Q: What is the target, and where is its site?

A: It is a Lactobacillales protein with a ribosomal protein eL8/eL30/eS12/Gadd45 domain. The site spans helices near both ends of its sequence and the adjoining loops. All structures and binding effects here are computed, not measured.

Q: The target sequence is MSKYVKYLQLMGLAQRAGKLLSGTEGVMKALRSGQVRLVIAAEDLSESARRNLEAKCQQANVAFMQLATSEEISQALGKKRSVLALTDQGFAKSFLKSKGHTTMQ

The starting 72-residue minibinder is SLMEEIEALENEIFQTIDLTKGAANHVAKNPNDPKVRKILGQFLAYIRENTEELKKLIEQLEEKLEERRRLQ

Here is the predicted structure of the unmutated complex.
């Protein structure tokens, strides 16, 4: 199974809970309004898009991480997406702490 | 090595536990969503299975350490 299956399932749950925003424009807007606890971007985001998004997260003092492909994220969310934001601290902590555990080869 | 396998399983278990806490937070706020309960059950089953495997690896390690003590 993909090593991201559990993360992708949790993304789907956060979306069902109304605690996930997706799409670059929506995430950027939410960052400016202080709603965002964590930004997650696909690993296959272009380097320029990644740098721009990461800089905005730094400006807002919001954590940033990358996991999975745009295709995997899109399947989990049910629409074409490569960027999402979590607005709930509980979900955000779950992703952050889980990623902090290193998966061995 | 056996120690590397143990460390990998430990990391996988802790990773899954942290994701399970996220799902559990949602259950507390939305208890009647059947999709949430299914995913939570899958995470808990995964933890159970990996913990059982870890137990077997620890038993193997304990046997090797005990044999070394007897030979000393």

What do Phe43→Glu and Tyr46→Met do in the binder's second helix?

A: The starting design, our baseline, has no reliable placement, so neither residue has assignable contacts. The predicted effect is negative. The placement stays uncertain, leaving the reason open.

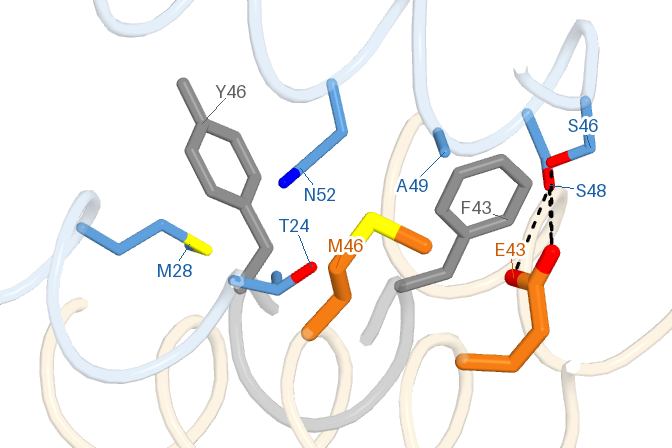
Phe43→Glu and Tyr46→Met are overlaid near target Thr24, Met28 and Ser48, with old side chains gray, new ones orange and target residues blue. In every panel, a dashed line is a polar contact in that particular model; the text counts only contacts that most of the models share.

Q: What about Ala8→Val and Ala23→Leu in the first helix?

A: Neither alanine has a known partner. The design scores below the baseline, and the larger hydrophobic side chains bring no dependable pose.

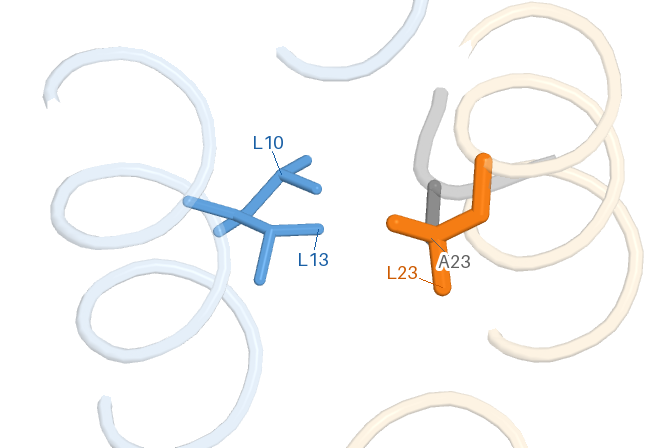
Ala23→Leu is shown with target Leu10 and Leu13.

Q: And Ala23→Lys with His26→Phe?

A: These first-helix residues also lack assignable contacts. The pair is disfavored by the calculation, with no trustworthy interface to explain why.

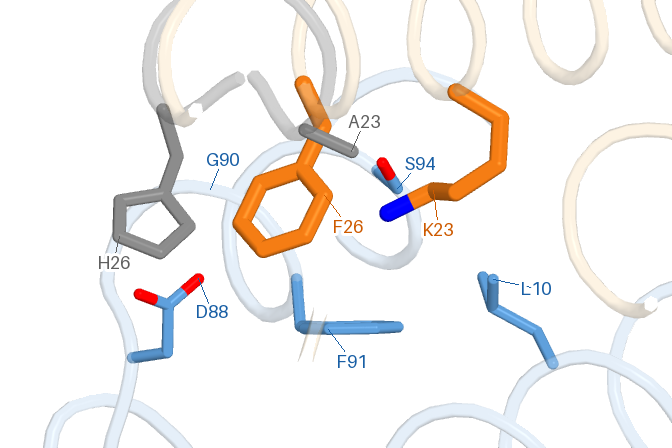
Ala23→Lys and His26→Phe are overlaid near target Leu10, Asp88 and Phe91.

Q: How do Phe43→Met and Glu53→Asp fare?

A: Both sit in the second helix, without established partners. The design scores far above the baseline and replaces it. A confident pose appears: Met43 rests against target Leu13 and Phe91, while Asp53 forms a salt bridge with target Lys6. Flexible methionine may fit that hydrophobic patch, and shorter aspartate may position its charge well, but their contributions cannot be separated.

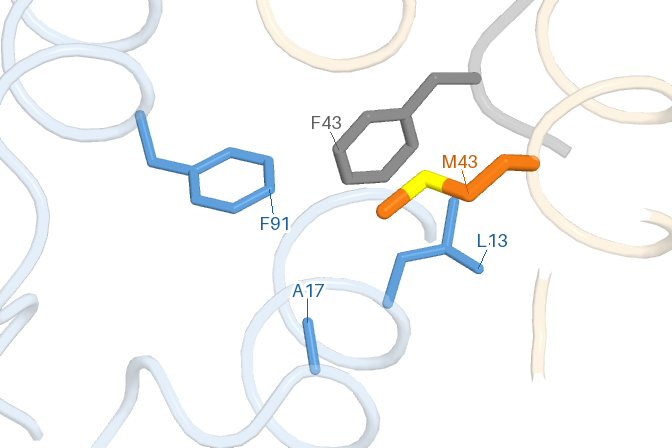
Phe43→Met is overlaid near target Leu13, Ala17 and Phe91.

Q: What happens with Leu19→Tyr and Glu49→Trp?

A: Leu19, in the first helix, nestles among target Lys6, Tyr7, Leu10 and Ser98; Glu49, in the second, grazes target Gln9. The substitutions are predicted to weaken binding greatly. The pose becomes unreliable, perhaps because one or both aromatic rings crowd the interface.

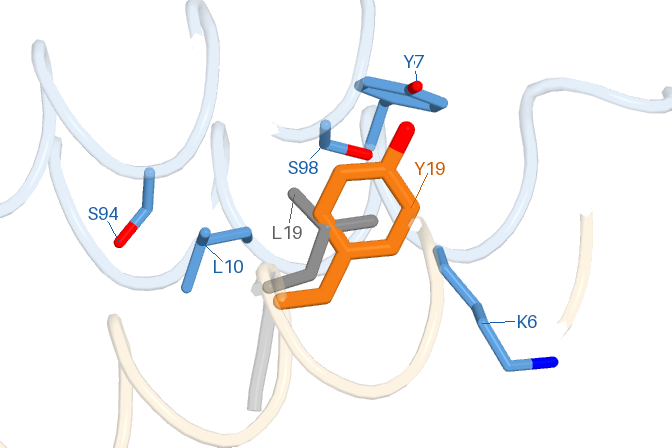
Leu19→Tyr is overlaid near target Lys6, Tyr7, Leu10 and Ser98.

Q: And Asn11→Asp with Asp18→Tyr, in the first helix?

A: Asn11 brushes target His101. Asp18 hydrogen-bonds to that histidine, lies against target Lys97 and Ser98, and has a backbone hydrogen bond with target Ser94. The pair is predicted to improve binding and joins the baseline. Asp11 hydrogen-bonds to target Thr103. Tyr18 trades the histidine hydrogen bond for packing and keeps the other contacts. Its broad ring plausibly suits this surface, though either substitution could be responsible.

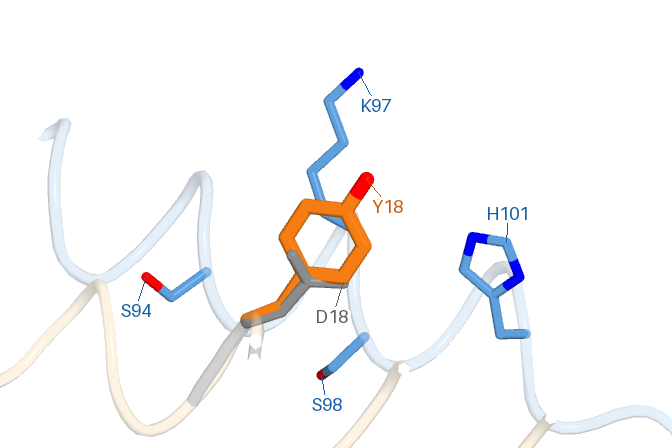
Asp18→Tyr is shown with target Ser94, Lys97, Ser98 and His101.

Q: What of Leu19→Ile and Ala23→Ser?

A: Leu19 occupies its niche beside target Tyr7, and Ala23 lightly touches target Leu10 and Phe91. The predicted effect is strongly negative. Ile19 loses target Ser98, and Ser23 skims target Leu10 and Ser94. Binder Tyr18 and Gly22 lose their backbone hydrogen bonds with Ser94, although polar contacts form elsewhere. Isoleucine's branching near the backbone, or serine's polarity, may shift the helix.

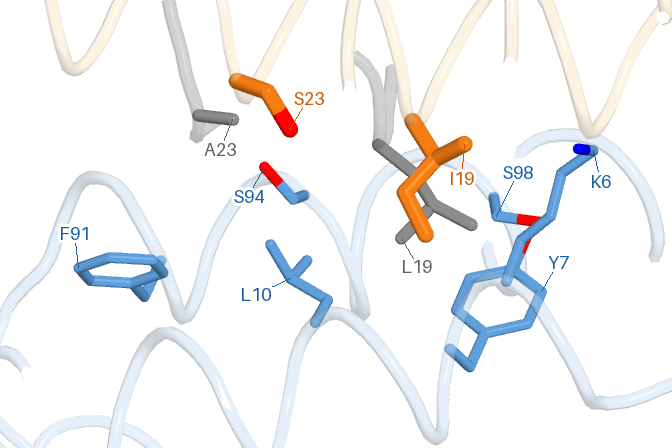
Leu19→Ile and Ala23→Ser are shown with target Tyr7, Leu10, Phe91 and Ser94.

Q: And Glu4→Arg with Leu19→Phe?

A: Glu4, early in the first helix, has no lasting target contact, while Leu19 has its usual partners. The design scores far below the baseline. Arg4 finds no partner, and Phe19 keeps leucine's contacts while adding target Ser94. However, binder Gly22 loses its hydrogen bond to Ser94, and binder Tyr46 its packing against target Lys6. Despite new polar contacts elsewhere, the ring may wedge the surfaces apart.

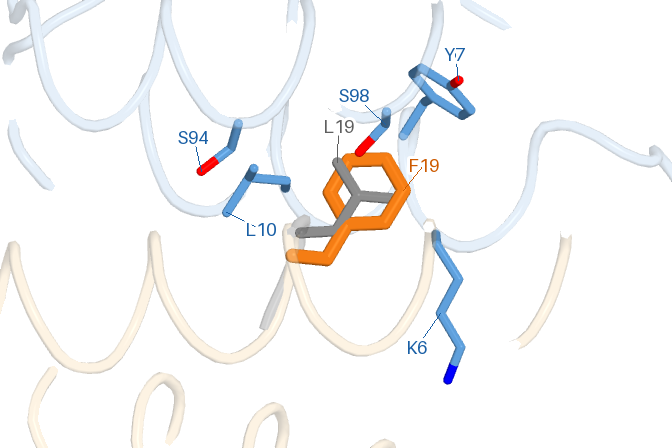
Leu19→Phe is shown with target Lys6, Tyr7, Leu10 and Ser94.

Q: What do Lys35→Thr and Asp53→Glu do in the second helix?

A: Lys35 leans on target Ala17, and Asp53 pairs with target Lys6. The calculation strongly disfavors the design, and no dependable pose remains. Restoring glutamate preserves the charge, so its length may matter, but threonine could also fall short of Ala17.

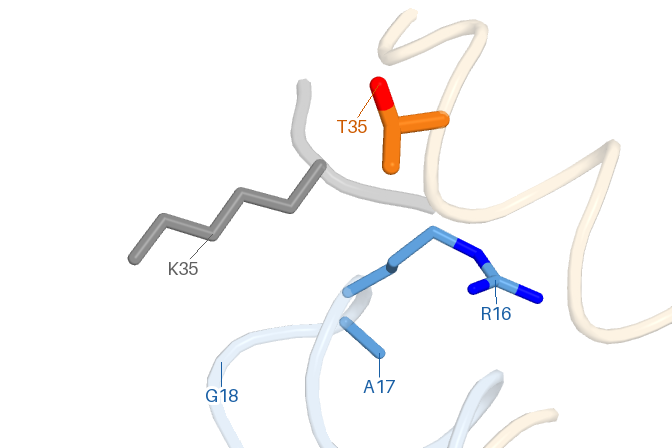
Lys35→Thr is overlaid near target Arg16, Ala17 and Gly18.

Q: How about Tyr18→Glu and Gly22→Ala?

A: Both first-helix residues make backbone hydrogen bonds with target Ser94, and Tyr18 covers target Lys97, Ser98 and His101. The substitutions are predicted to impair binding severely. The placement turns uncertain, possibly because the ring's packing is gone or because even a methyl group obstructs the close approach at position 22.

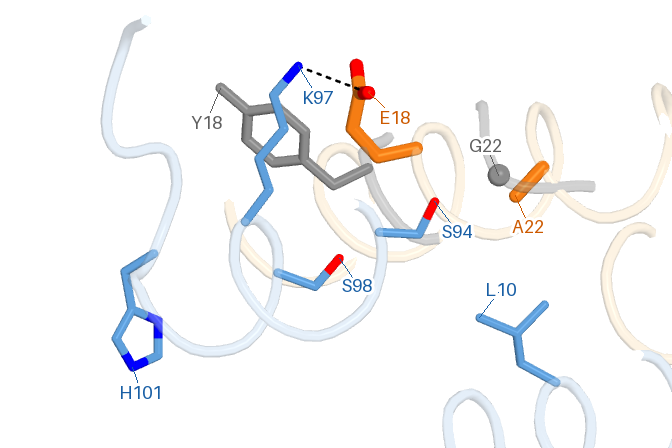
Tyr18→Glu and Gly22→Ala are shown with target Ser94, Lys97, Ser98 and His101.

Q: What does Glu62→Lys do?

A: Glu62, in the second helix, has no persistent target contact. The substitution is favored by the calculation and is carried forward. Lys62 has none either, so contacts do not explain the gain.

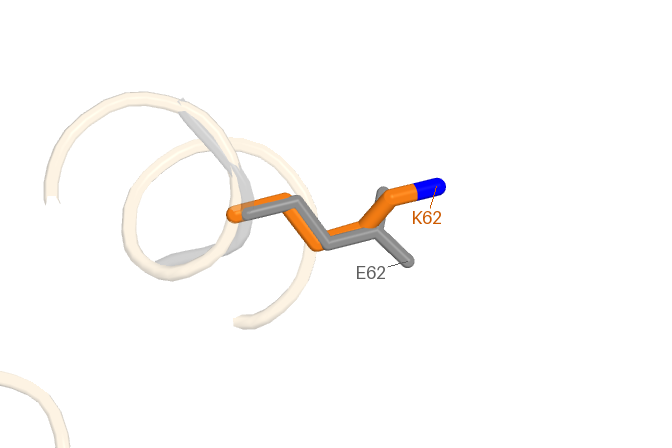
Glu62→Lys is shown with no target residue close enough to draw.

Q: And Lys35→Leu with Gln42→Glu?

A: In the second helix, Lys35 meets target Ala17 and Gln42 hydrogen-bonds to target Arg16. The predicted effect is negative and large, and the pose is no longer reliable. Glutamate could in principle pair with arginine, but charge matching evidently does not suffice here; losing lysine's reach may contribute.

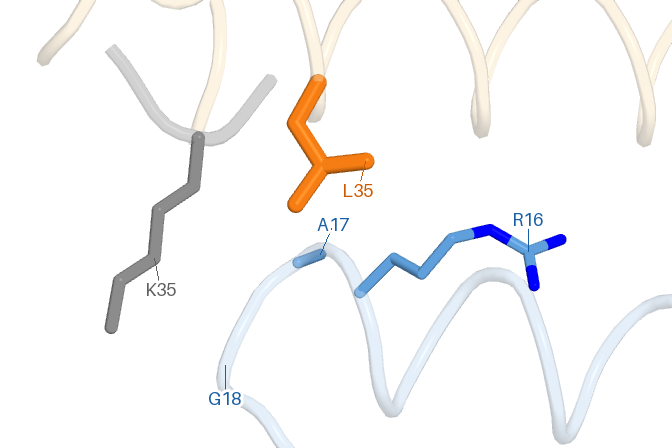
Lys35→Leu is overlaid near target Arg16, Ala17 and Gly18.

Q: What follows from Phe14→Leu and Gly22→Tyr?

A: In the first helix, Phe14 lies against target His101, and Gly22 just touches target Phe91 and Ser94. The design falls well below the baseline in the calculation. Leu14 makes no lasting contact. Tyr22 reaches target Ser94 and Lys97, but binder Gln15, Tyr18 and His26 each lose an interaction, suggesting that the added bulk displaces the helix.

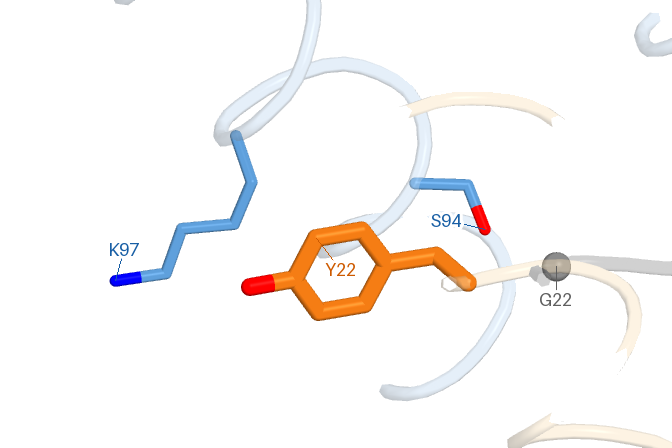
Gly22→Tyr is shown with target Ser94 and Lys97.

Q: And Leu19→Gln with Ile39→Val?

A: Leu19 sits against target Tyr7 and Leu10, among others, and second-helix Ile39 against target Arg16 and Ala17. Binding is predicted to weaken sharply. No confident placement survives, perhaps because glutamine is too polar for its niche or valine too short for its partners.

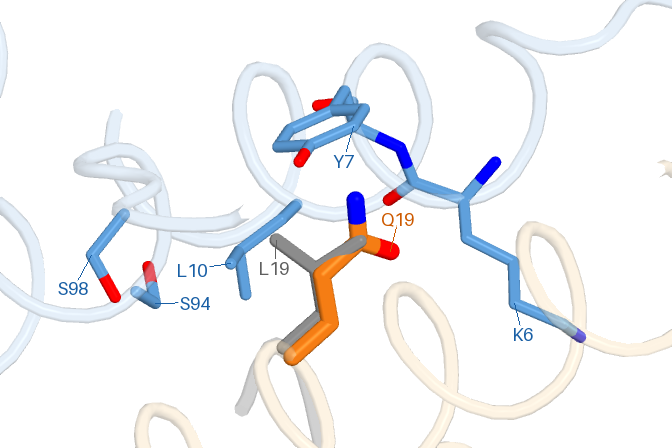
Leu19→Gln is shown with target Lys6, Tyr7, Leu10 and Ser98.

Q: How do Gln42→Ile and Asp53→Asn fare?

A: Gln42 hydrogen-bonds to target Arg16, and Asp53 makes the salt bridge with target Lys6. The pair is heavily disfavored by the calculation. Ile42 contacts target Leu13 instead, and neutral Asn53 hydrogen-bonds to Lys6, which now pairs with binder Glu12. These replacements apparently fail to offset the original polar interactions.

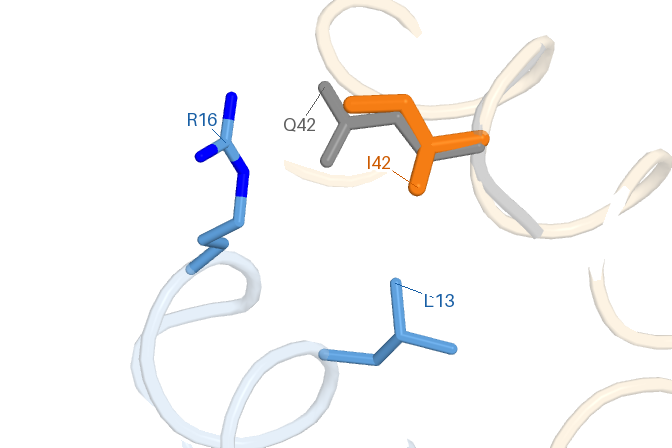
Gln42→Ile is shown with target Leu13 and Arg16.

Q: What about Phe14→Leu with His26→Asp?

A: Phe14 touches target His101, and His26, further along the first helix, rests on target Lys19 and Phe91. The design scores far below the baseline and lacks a reliable pose. Both substitutions remove rings that probably supply useful packing, and aspartate might also be repelled by target Asp88.

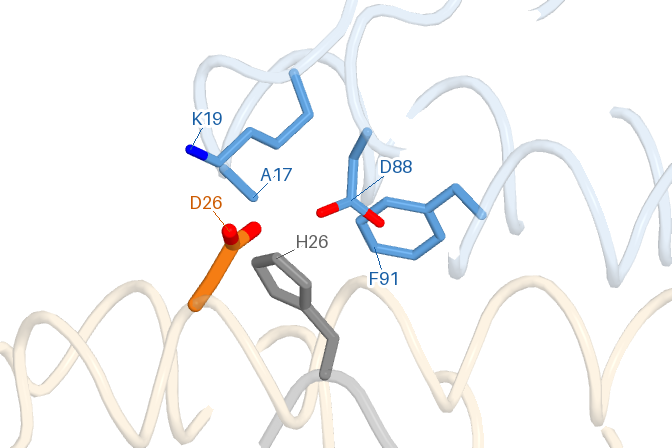
His26→Asp is overlaid near target Lys19, Asp88 and Phe91.

Q: Which design comes out best overall?

A: The one carrying Asn11→Asp, Asp18→Tyr, Phe43→Met, Glu53→Asp and Glu62→Lys. It scores far above the start and has a confident predicted interface.

Its sequence is SLMEEIEALEDEIFQTIYLTKGAANHVAKNPNDPKVRKILGQMLAYIRENTEDLKKLIEQLKEKLEERRRLQ

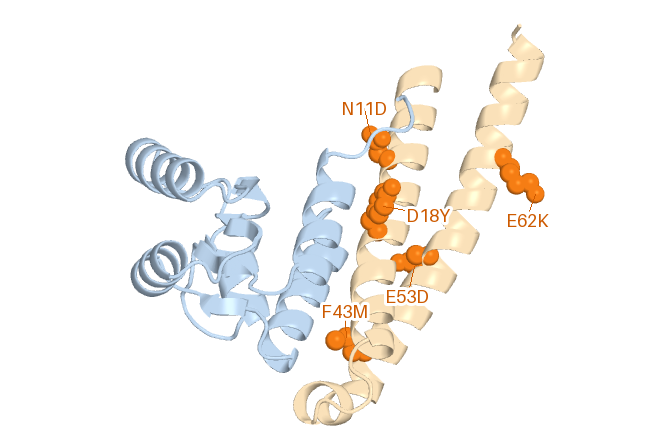
The final complex shows the target in pale blue, the binder in pale orange and the changed side chains as orange spheres.

Q: What does this target want from a binder?

A: The predictions favor two helices with closely fitted side chains. On the first, they favor leucine at 19 against target Tyr7 and Leu10, glycine at 22 near target Ser94, and rings at 14, 18 and 26. Phe14 and Tyr18 meet target His101, while His26 meets target Lys19 and Phe91.

On the second, they favor Lys35 and Ile39 against target Ala17, Gln42 hydrogen-bonding to target Arg16, and Met43 and Tyr46 over target Leu13. Tyr46 also hydrogen-bonds to the backbone of target Lys6, whose charge is met by binder Asp53. Lys62 is favored without an evident contact.

The calculations discourage reshaping Leu19, enlarging Gly22, removing those rings, or lengthening or neutralizing Asp53. Those substitutions all come paired with others, so each preference remains an inference.